The target is a ribosomal subunit interface protein from an unclassified Bacteroidota bacterium (possibly a single domain of it).

Target sequence: MKVDIQSIHFDADKKLLAFISEKLEKVNTFHTGIKSADVYLRIEKDAEKENKAVEVKLNMNGIDVFAKEHSSTFEAATDLVLDKVVAQVKKHKEKLQAKSS

Starting minibinder: SPLRELLNIFFTLKIKYEIKDKKKLAKKAEEMMDYIADFQKDEVDEKTMKKIYKDAKKVVDKLNKIAGTKYKLIRTKDGRFELIKL

This is the structural model for those sequences.
């Protein structure tokens, strides 16, 4: 699985990038058919709390999955957004199975 | 799916405008993404798909006017979406 992590208008440290990459590889281990993941990191400057945003686009066979979450840390936001992504991947696979039966 | 292609088009525009620090344009692209995403929860018939296409074209036209660009959103004969630069 190809992973691309981009921080928008700030520099993310190496430990954060490694954490996100490891979490995405874990998702790829349990959910087959993911070709690539694009991750966008933002600090929402107009927010007082929970201003760390993580947005994910997964490219799968026949579908792109989009999710965004925010938290007080990028690590927590990553966990939240990947839960959303996994839910959408499961829903898509269920639709494919229903269609082929 | 055609809705996935349409979401990807506006996601790409959102990211492009965010990188260029064009916050109002990025927000308008994101609002269209949110609109399209609501339809992914349900099956979408051709009548509703035609309405989504009309609304998406209006947003592209507004973005073009503000940004001074000439993008055209097209729906192909097989029902797919493409964004082309004129």
């Amino acid at each position: 699985m190809k992973v691309d992590i981009q921080s928008i208008h700030f520099d993310a440290d190496k430990k954060l990038l490694a954490f996100i990459s490891e979490k995405l590889e874990k998702v790829n281990t349990f959910h087959t058919g993911i070709k690539s993941a694009d991750v966008y990191l933002r600090i929402e400057k107009d927010a007082e709390k929970e201003n760390k945003a993580v947005e994910v686009k997964l490219n799968m066979n026949g579908i792109d999955v989009f999710a965004k979450e925010h938290s007080s840390t990028f690590e927590a936001a990553t966990d939240l957004v990947l839960d959303k992504v996994v839910a959408q991947v499961k829903k898509h696979k269920e639709k494919l199975q229903a269609k082929s039966s | 799916s055609p809705l996935r292609e349409l979401l990807n088009i506006f996601f790409t525009l959102k990211i492009k405008y965010e990188i260029k620090d064009k916050k109002k344009l990025a927000k308008k692209a994101e609002e269209m993404m949110d609109y399209i995403a609501d339809f992914q929860k349900d099956e979408v018939d051709e009548k509703t798909m035609k309405k989504i296409y009309k609304d998406a074209k209006k947003v592209v036209d507004k973005l073009n006017k503000i940004a001074g660009t000439k993008y055209k959103l097209i729906r192909t004969k097989d029902g797919r979406f493409e964004l082309i630069k004129l």

Every structure and binding effect described here was inferred by computation, not observed in an experiment.

## Design 1: Phe11→Tyr and Lys14→Leu

Both swaps fell in the binder's first helix. Phe11 lay against the target's strand residues Tyr40, Glu55, Lys57 and Phe66, while Lys14 formed a salt bridge with target Glu55, close to the like-charged Arg42.

The pair was computed to be strongly unfavorable, and the starting design remained the parent sequence. No reliable binding geometry emerged. Tyrosine adds a hydroxyl that needs room and a partner, and leucine cannot form a salt bridge, so either could have been responsible.

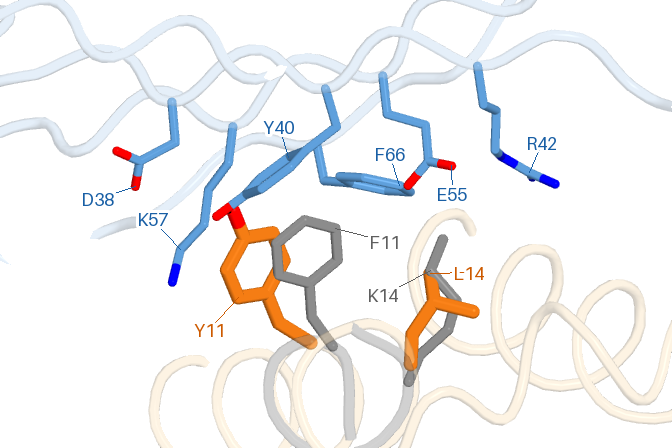
Phe11→Tyr and Lys14→Leu near target Tyr40, Arg42, Glu55, Lys57 and Phe66, with old side chains in gray, new ones in orange and target residues in blue. Throughout, dashed lines are the polar contacts of just the one model drawn; only those that persist from model to model count as bonds in the text.

## Design 2: Arg4→Ile and Glu18→Gln

Near the start of the first helix, Arg4 rested on target Gly62, Ile63 and Asp64. At its far end, Glu18 made a salt bridge with target Arg42 and a backbone hydrogen bond to His9.

This design was predicted to bind worse and was dropped. Ile4 still touched Ile63 and Asp64 but not Gly62. Gln18 kept the His9 bond and lay against Arg42 without the charge pairing. New contacts from binder Lys23 to target Asp46 and binder Met33 to target Phe66 apparently did not make up the difference.

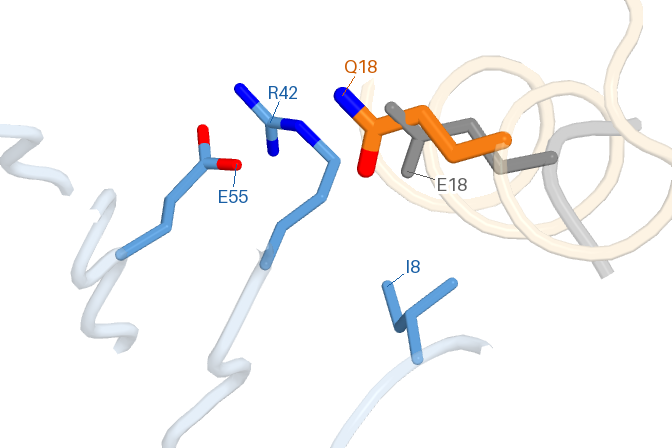
Glu18→Gln beside target Ile8, Arg42 and Glu55.

## Design 3: Arg4→Lys and Leu7→Asn

Arg4, on the target's Gly62–Asp64 stretch, was swapped together with Leu7, which leaned on target Phe66.

The combination was predicted to be deleterious, so the parent stood. The binder could not be placed with confidence. Lysine preserves the positive charge, whereas asparagine puts a short polar group against an aromatic ring, which makes position 7 the likelier, though unproven, problem.

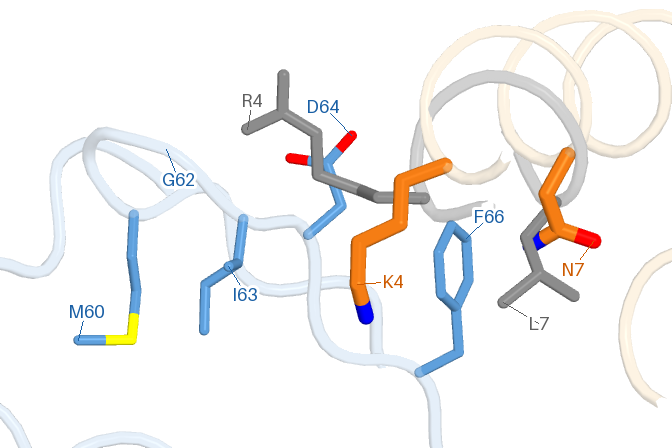
Arg4→Lys and Leu7→Asn with target Gly62, Ile63, Asp64 and Phe66.

## Design 4: Asn8→Gln and Ile19→Met

In the first helix, Asn8 hydrogen-bonded to target Lys57, and Ile19 only grazed target Gln6 and His9.

Binding was predicted to be much worse, and neither swap was kept. The modelled complex was too uncertain to read contacts from. Glutamine carries the same amide one carbon farther out, which may have spoiled the geometry toward Lys57, although the methionine could also have contributed.

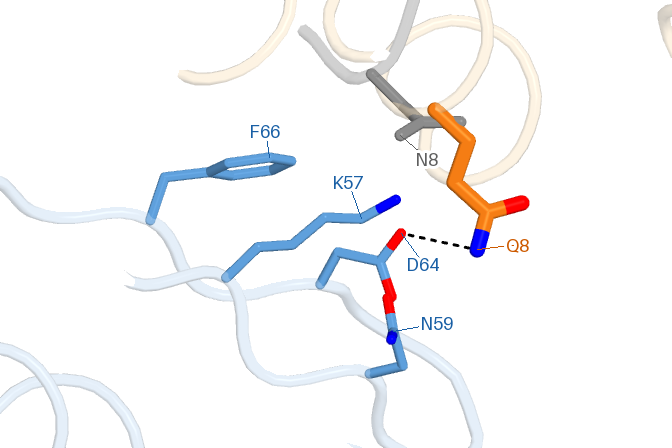
Asn8→Gln near target Lys57, Asn59, Asp64 and Phe66.

## Design 5: Asn8→Lys and Asp21→Leu

Here the swaps replaced Asn8, the partner of target Lys57, and Asp21, a binder loop residue that brushed target His9.

They were computed to be unfavorable and were discarded. No dependable arrangement was found. A lysine at position 8 would put a positive charge beside Lys57 in place of a hydrogen-bond acceptor, a plausible cost. The leucine's own effect could not be separated.

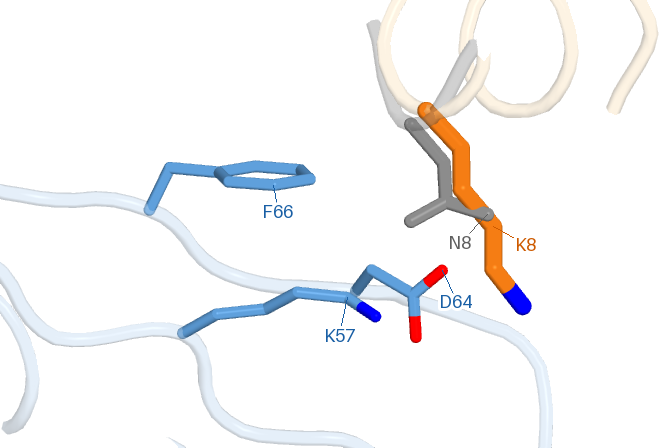
Asn8→Lys near target Lys57, Asp64 and Phe66.

## Design 6: Arg4→Pro and Leu7→Ile

This design changed the first helix's contacts with target Gly62–Asp64, made by Arg4, and with target Phe66, made by Leu7.

It was predicted to bind worse, leaving the parent unchanged. Its position on the target was unresolved. Proline lacks arginine's reach and charge, and isoleucine branches closer to the backbone than leucine, so both contacts may have suffered.

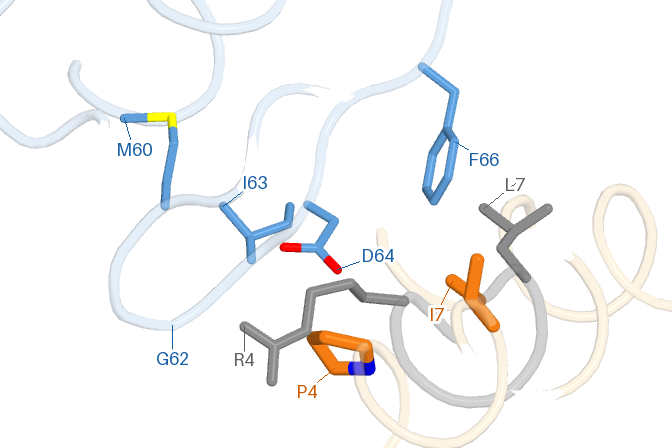
Arg4→Pro and Leu7→Ile with target Gly62, Ile63, Asp64 and Phe66.

## Design 7: Asn8→Tyr and Met33→Phe

Asn8, bonded to target Lys57, was swapped along with Met33, a second-helix residue that made only glancing contact with target Phe66.

A deleterious effect was predicted, and the design was set aside. No trustworthy complex resulted. Two new aromatic rings may have crowded the area around Lys57 and Phe66.

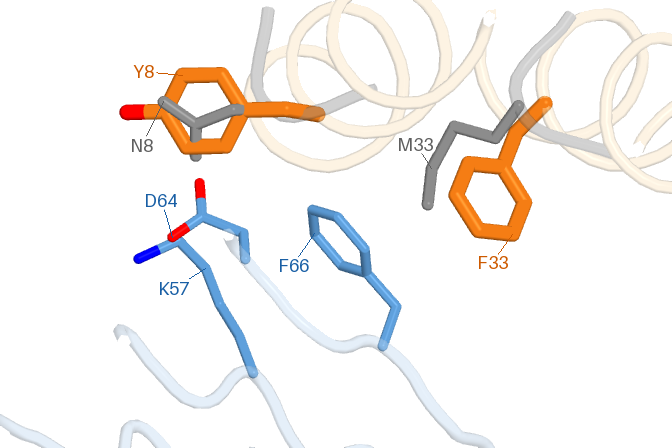
Asn8→Tyr and Met33→Phe around target Lys57, Asp64 and Phe66.

## Design 8: Asn8→Asp and Phe11→Asp

These binder residues, a helical turn apart, both touched target Lys57. Phe11 also covered target Tyr40, Glu55 and Phe66.

The double swap was predicted to be highly deleterious and was not retained. The binder had no well-defined placement. Although aspartate might pair with Lys57, at position 11 it removes a broad nonpolar surface and brings negative charge near Glu55, which probably mattered more.

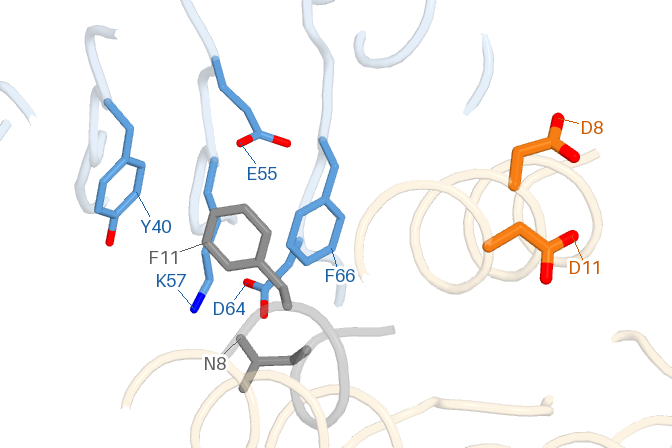
Asn8→Asp and Phe11→Asp laid onto the parent's pose, with target Tyr40, Glu55, Lys57, Asp64 and Phe66.

## Design 9: Asn8→Ser and Glu18→Lys

Both original residues made polar contacts with the target: Asn8 with Lys57, and Glu18 with Arg42 and, through a backbone bond, His9.

The result was computed to be very unfavorable, and the parent was kept. Contacts could not be assigned reliably. Serine may be too short to reach Lys57, and reversing the charge at position 18 would turn attraction to Arg42 into repulsion.

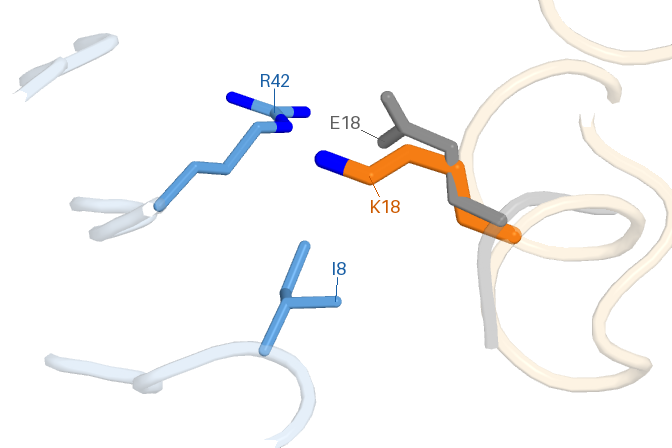
Glu18→Lys laid onto the parent's pose, beside target Ile8 and Arg42.

## Design 10: Phe11→Tyr and Glu30→Ser

Phe11, on the target's strands, was changed with Glu30 of the second helix, which formed a salt bridge with target Lys68 while sitting near the like-charged Glu55.

This design was predicted to bind far worse and went no further. No convincing binding mode appeared. It shared Tyr11 with design 1, casting suspicion on the hydroxyl, but each design also gave up a salt bridge.

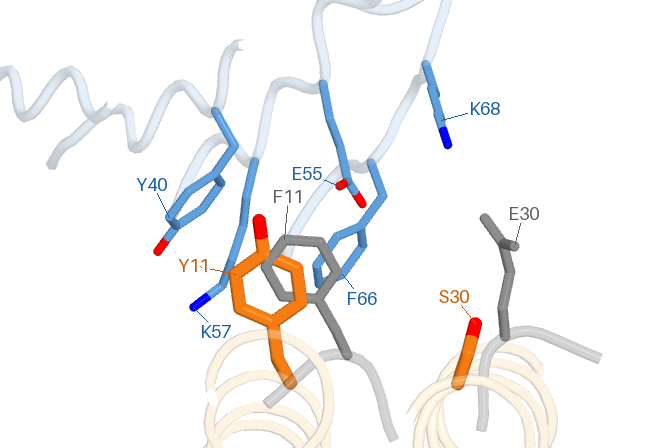
Phe11→Tyr and Glu30→Ser with target Tyr40, Glu55, Lys57, Phe66 and Lys68.

## Design 11: Phe11→Trp

Only Phe11 changed, at its seat among target Tyr40, Glu55, Lys57 and Phe66.

The swap was predicted to be strongly deleterious, so phenylalanine stayed. The model gave no settled complex, and this time no second swap shared the blame. Being aromatic was evidently not enough. Together with the tyrosine and aspartate designs, this suggests a site closely fitted to a plain phenyl ring.

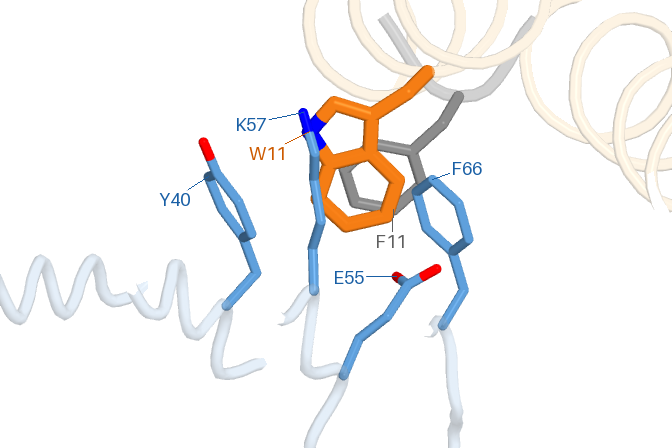
Phe11→Trp among target Tyr40, Glu55, Lys57 and Phe66.

## Design 12: Arg4→Lys and Asp34→Tyr

Arg4 lay along target Gly62–Asp64, while Asp34, in the second helix, had no consistent contact with the target.

The pair was computed to be favorable and became the new parent sequence. Lys4 kept arginine's contacts and added a salt bridge to target Asp64 and hydrogen bonds to Asn59 and the backbone of Met60. Tyr34 settled against target Phe66, as did binder Met33 and Ala37, although Phe11 lost touch with that ring. Binder Ser1 also bonded to the backbone of target Gly62.

Lysine's compact charged tip seems to suit this polar site, and the second helix now helped cover Phe66. Neither swap was tested alone, and Lys4 had also appeared in design 3, so the credit belongs to the pair.

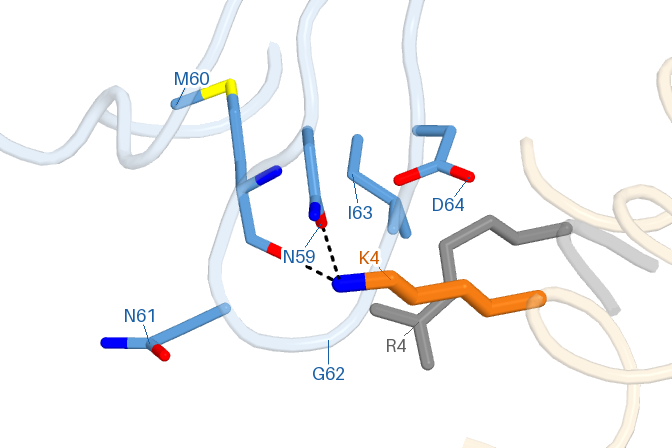
Arg4→Lys with target Asn59, Met60, Gly62, Ile63 and Asp64.

## Design 13: Lys41→Tyr

Lys41, late in the second helix, made a backbone hydrogen bond with Lys95 in a target helix.

The swap was predicted to be neutral, and design 12 remained the parent. Tyr41 rested on target Ile63 in place of the Lys95 bond, and binder Lys14 came near the like-charged target Lys68. The gains and losses may have roughly cancelled.

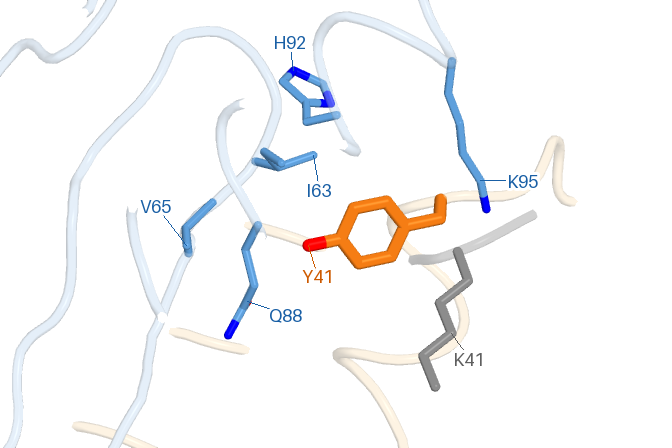
Lys41→Tyr near target Ile63, His92 and Lys95.

## Design 14: Lys4→Ile and Ile15→Ala

Lys4 held the polar network with target Asn59, Met60 and Asp64, and Ile15, farther along the same helix, sat against target Tyr40.

Predicted binding became much worse, and both swaps were rejected. The binder's placement was uncertain. Isoleucine cannot make lysine's side-chain bonds, and alanine offers Tyr40 little surface, so both ends of the helix may have loosened.

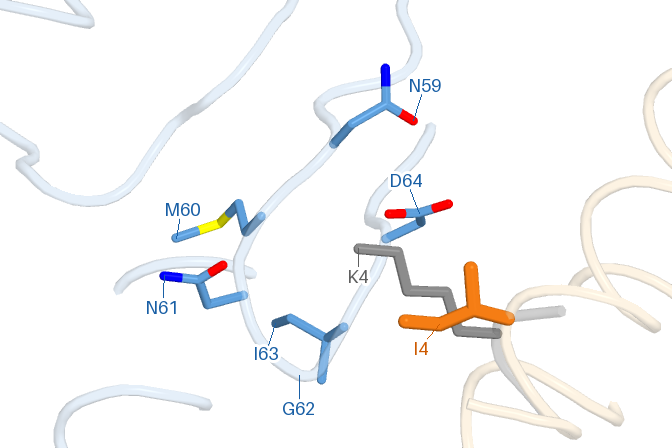
Lys4→Ile with target Asn59, Met60, Gly62, Ile63 and Asp64.

## Design 15: Leu25→Ala and Phe39→Tyr

Neither Leu25 nor Phe39, both in the second helix, touched the target consistently.

The design was predicted to bind better and took over as the parent sequence. The new residues also stayed off the target, but contacts shifted elsewhere. Binder Phe11 regained target Phe66, Asp21 hydrogen-bonded to target His9, and Asp42 paired with target Lys95. Meanwhile, binder Lys4 lost target Gly62, Gln40 lost a bond to the target's Asp64 backbone, and Glu43 lost its salt bridge to target Lys99. Direct contacts do not explain the gain; the binder's helices may have settled differently.

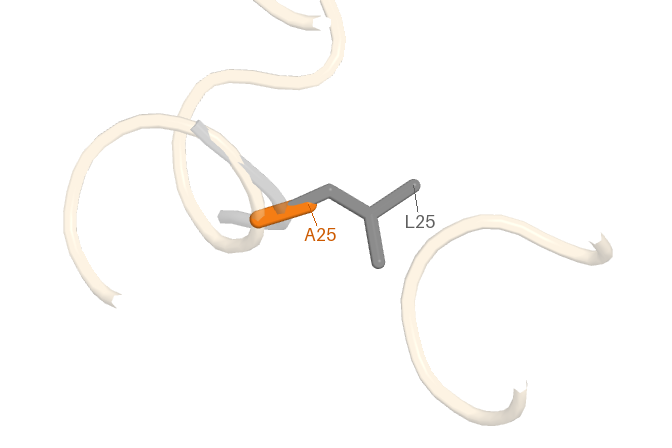
Leu25→Ala, with no target residue close enough to be drawn.

## Design 16: Phe11→Tyr and Gln40→Leu

Phe11 again touched target Tyr40, Glu55, Lys57 and Phe66, and binder Gln40, in the second helix, lay against target Ile63.

These swaps were computed to be strongly unfavorable, and design 15 stayed the parent. No credible complex was obtained. Leucine looks chemically reasonable beside Ile63, while Tyr11 had now accompanied a large predicted loss with three different partners, making it the likelier cause.

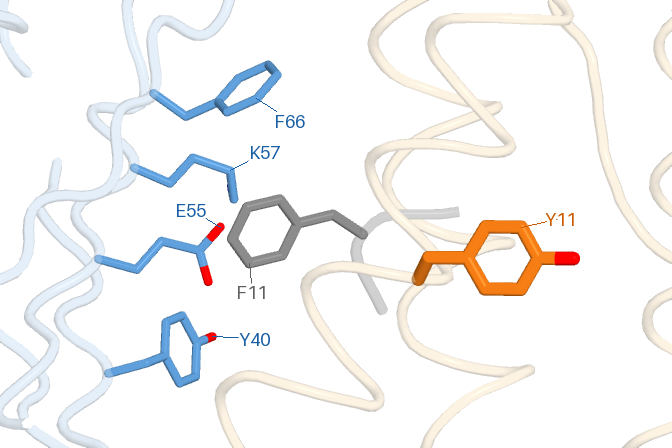
Phe11→Tyr laid onto the parent's pose, with target Tyr40, Glu55, Lys57 and Phe66.

## Design 17: Asp21→Trp

Asp21, in the loop after the binder's first helix, hydrogen-bonded to target His9.

This single swap was predicted to be beneficial and was kept. Trp21 lay against His9, and binder Lys4 recovered its contact with target Gly62. The broad indole ring probably offers histidine more than the hydrogen bond did. Design 5 had tried leucine here, but alongside an Asn8 swap, so it cannot show whether a ring is required.

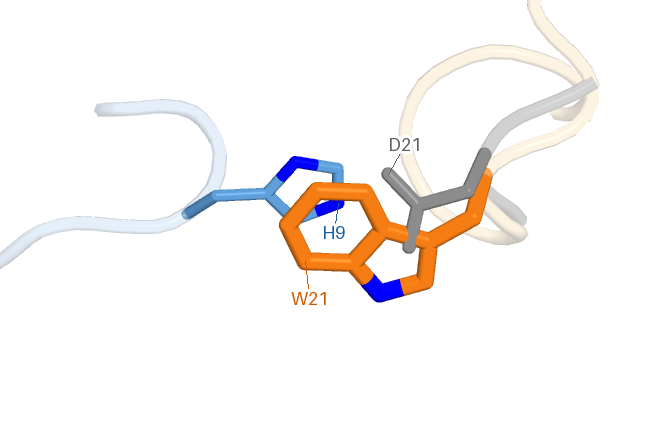
Asp21→Trp beside target His9.

## What the target wants

Design 17 was the best overall, predicted to bind far better than the start and with a confidently modelled interface. It carried Arg4→Lys, Asp21→Trp, Leu25→Ala, Asp34→Tyr and Phe39→Tyr.

Final sequence: SPLKELLNIFFTLKIKYEIKWKKKAAKKAEEMMYYIADYQKDEVDEKTMKKIYKDAKKVVDKLNKIAGTKYKLIRTKDGRFELIKL

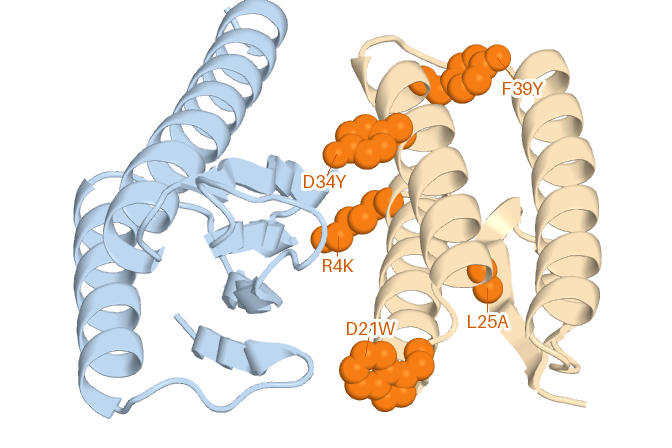
The whole final complex, with the target in pale blue, the binder in pale orange and side chains that differ from the start as orange spheres.

The predictions favor a first helix laid across the target's strands, with phenylalanine at binder position 11. Nonpolar Leu7 and Ile15 flank it, meeting target Phe66 and Tyr40. From the second helix, Met33, Tyr34 and Ala37 help cover Phe66, and a tryptophan at loop position 21 suits target His9.

Around these, the predictions favor matched polar groups: binder Lys4 for target Asn59, Met60 and Asp64, Asn8 for Lys57, Lys14 for Glu55, Glu18 for Arg42, and Glu30 for Lys68. Position 41 accepted either lysine or tyrosine, and swaps away from the interface were also worth trying.

The clearest thing to avoid is a larger or more polar residue at position 11. Every design that replaced Asn8 or Leu7, put isoleucine or proline at position 4, or removed the charge pairing at 14, 18 or 30 was also predicted to bind worse. Those swaps all came in pairs, so they are cautions rather than individually established rules.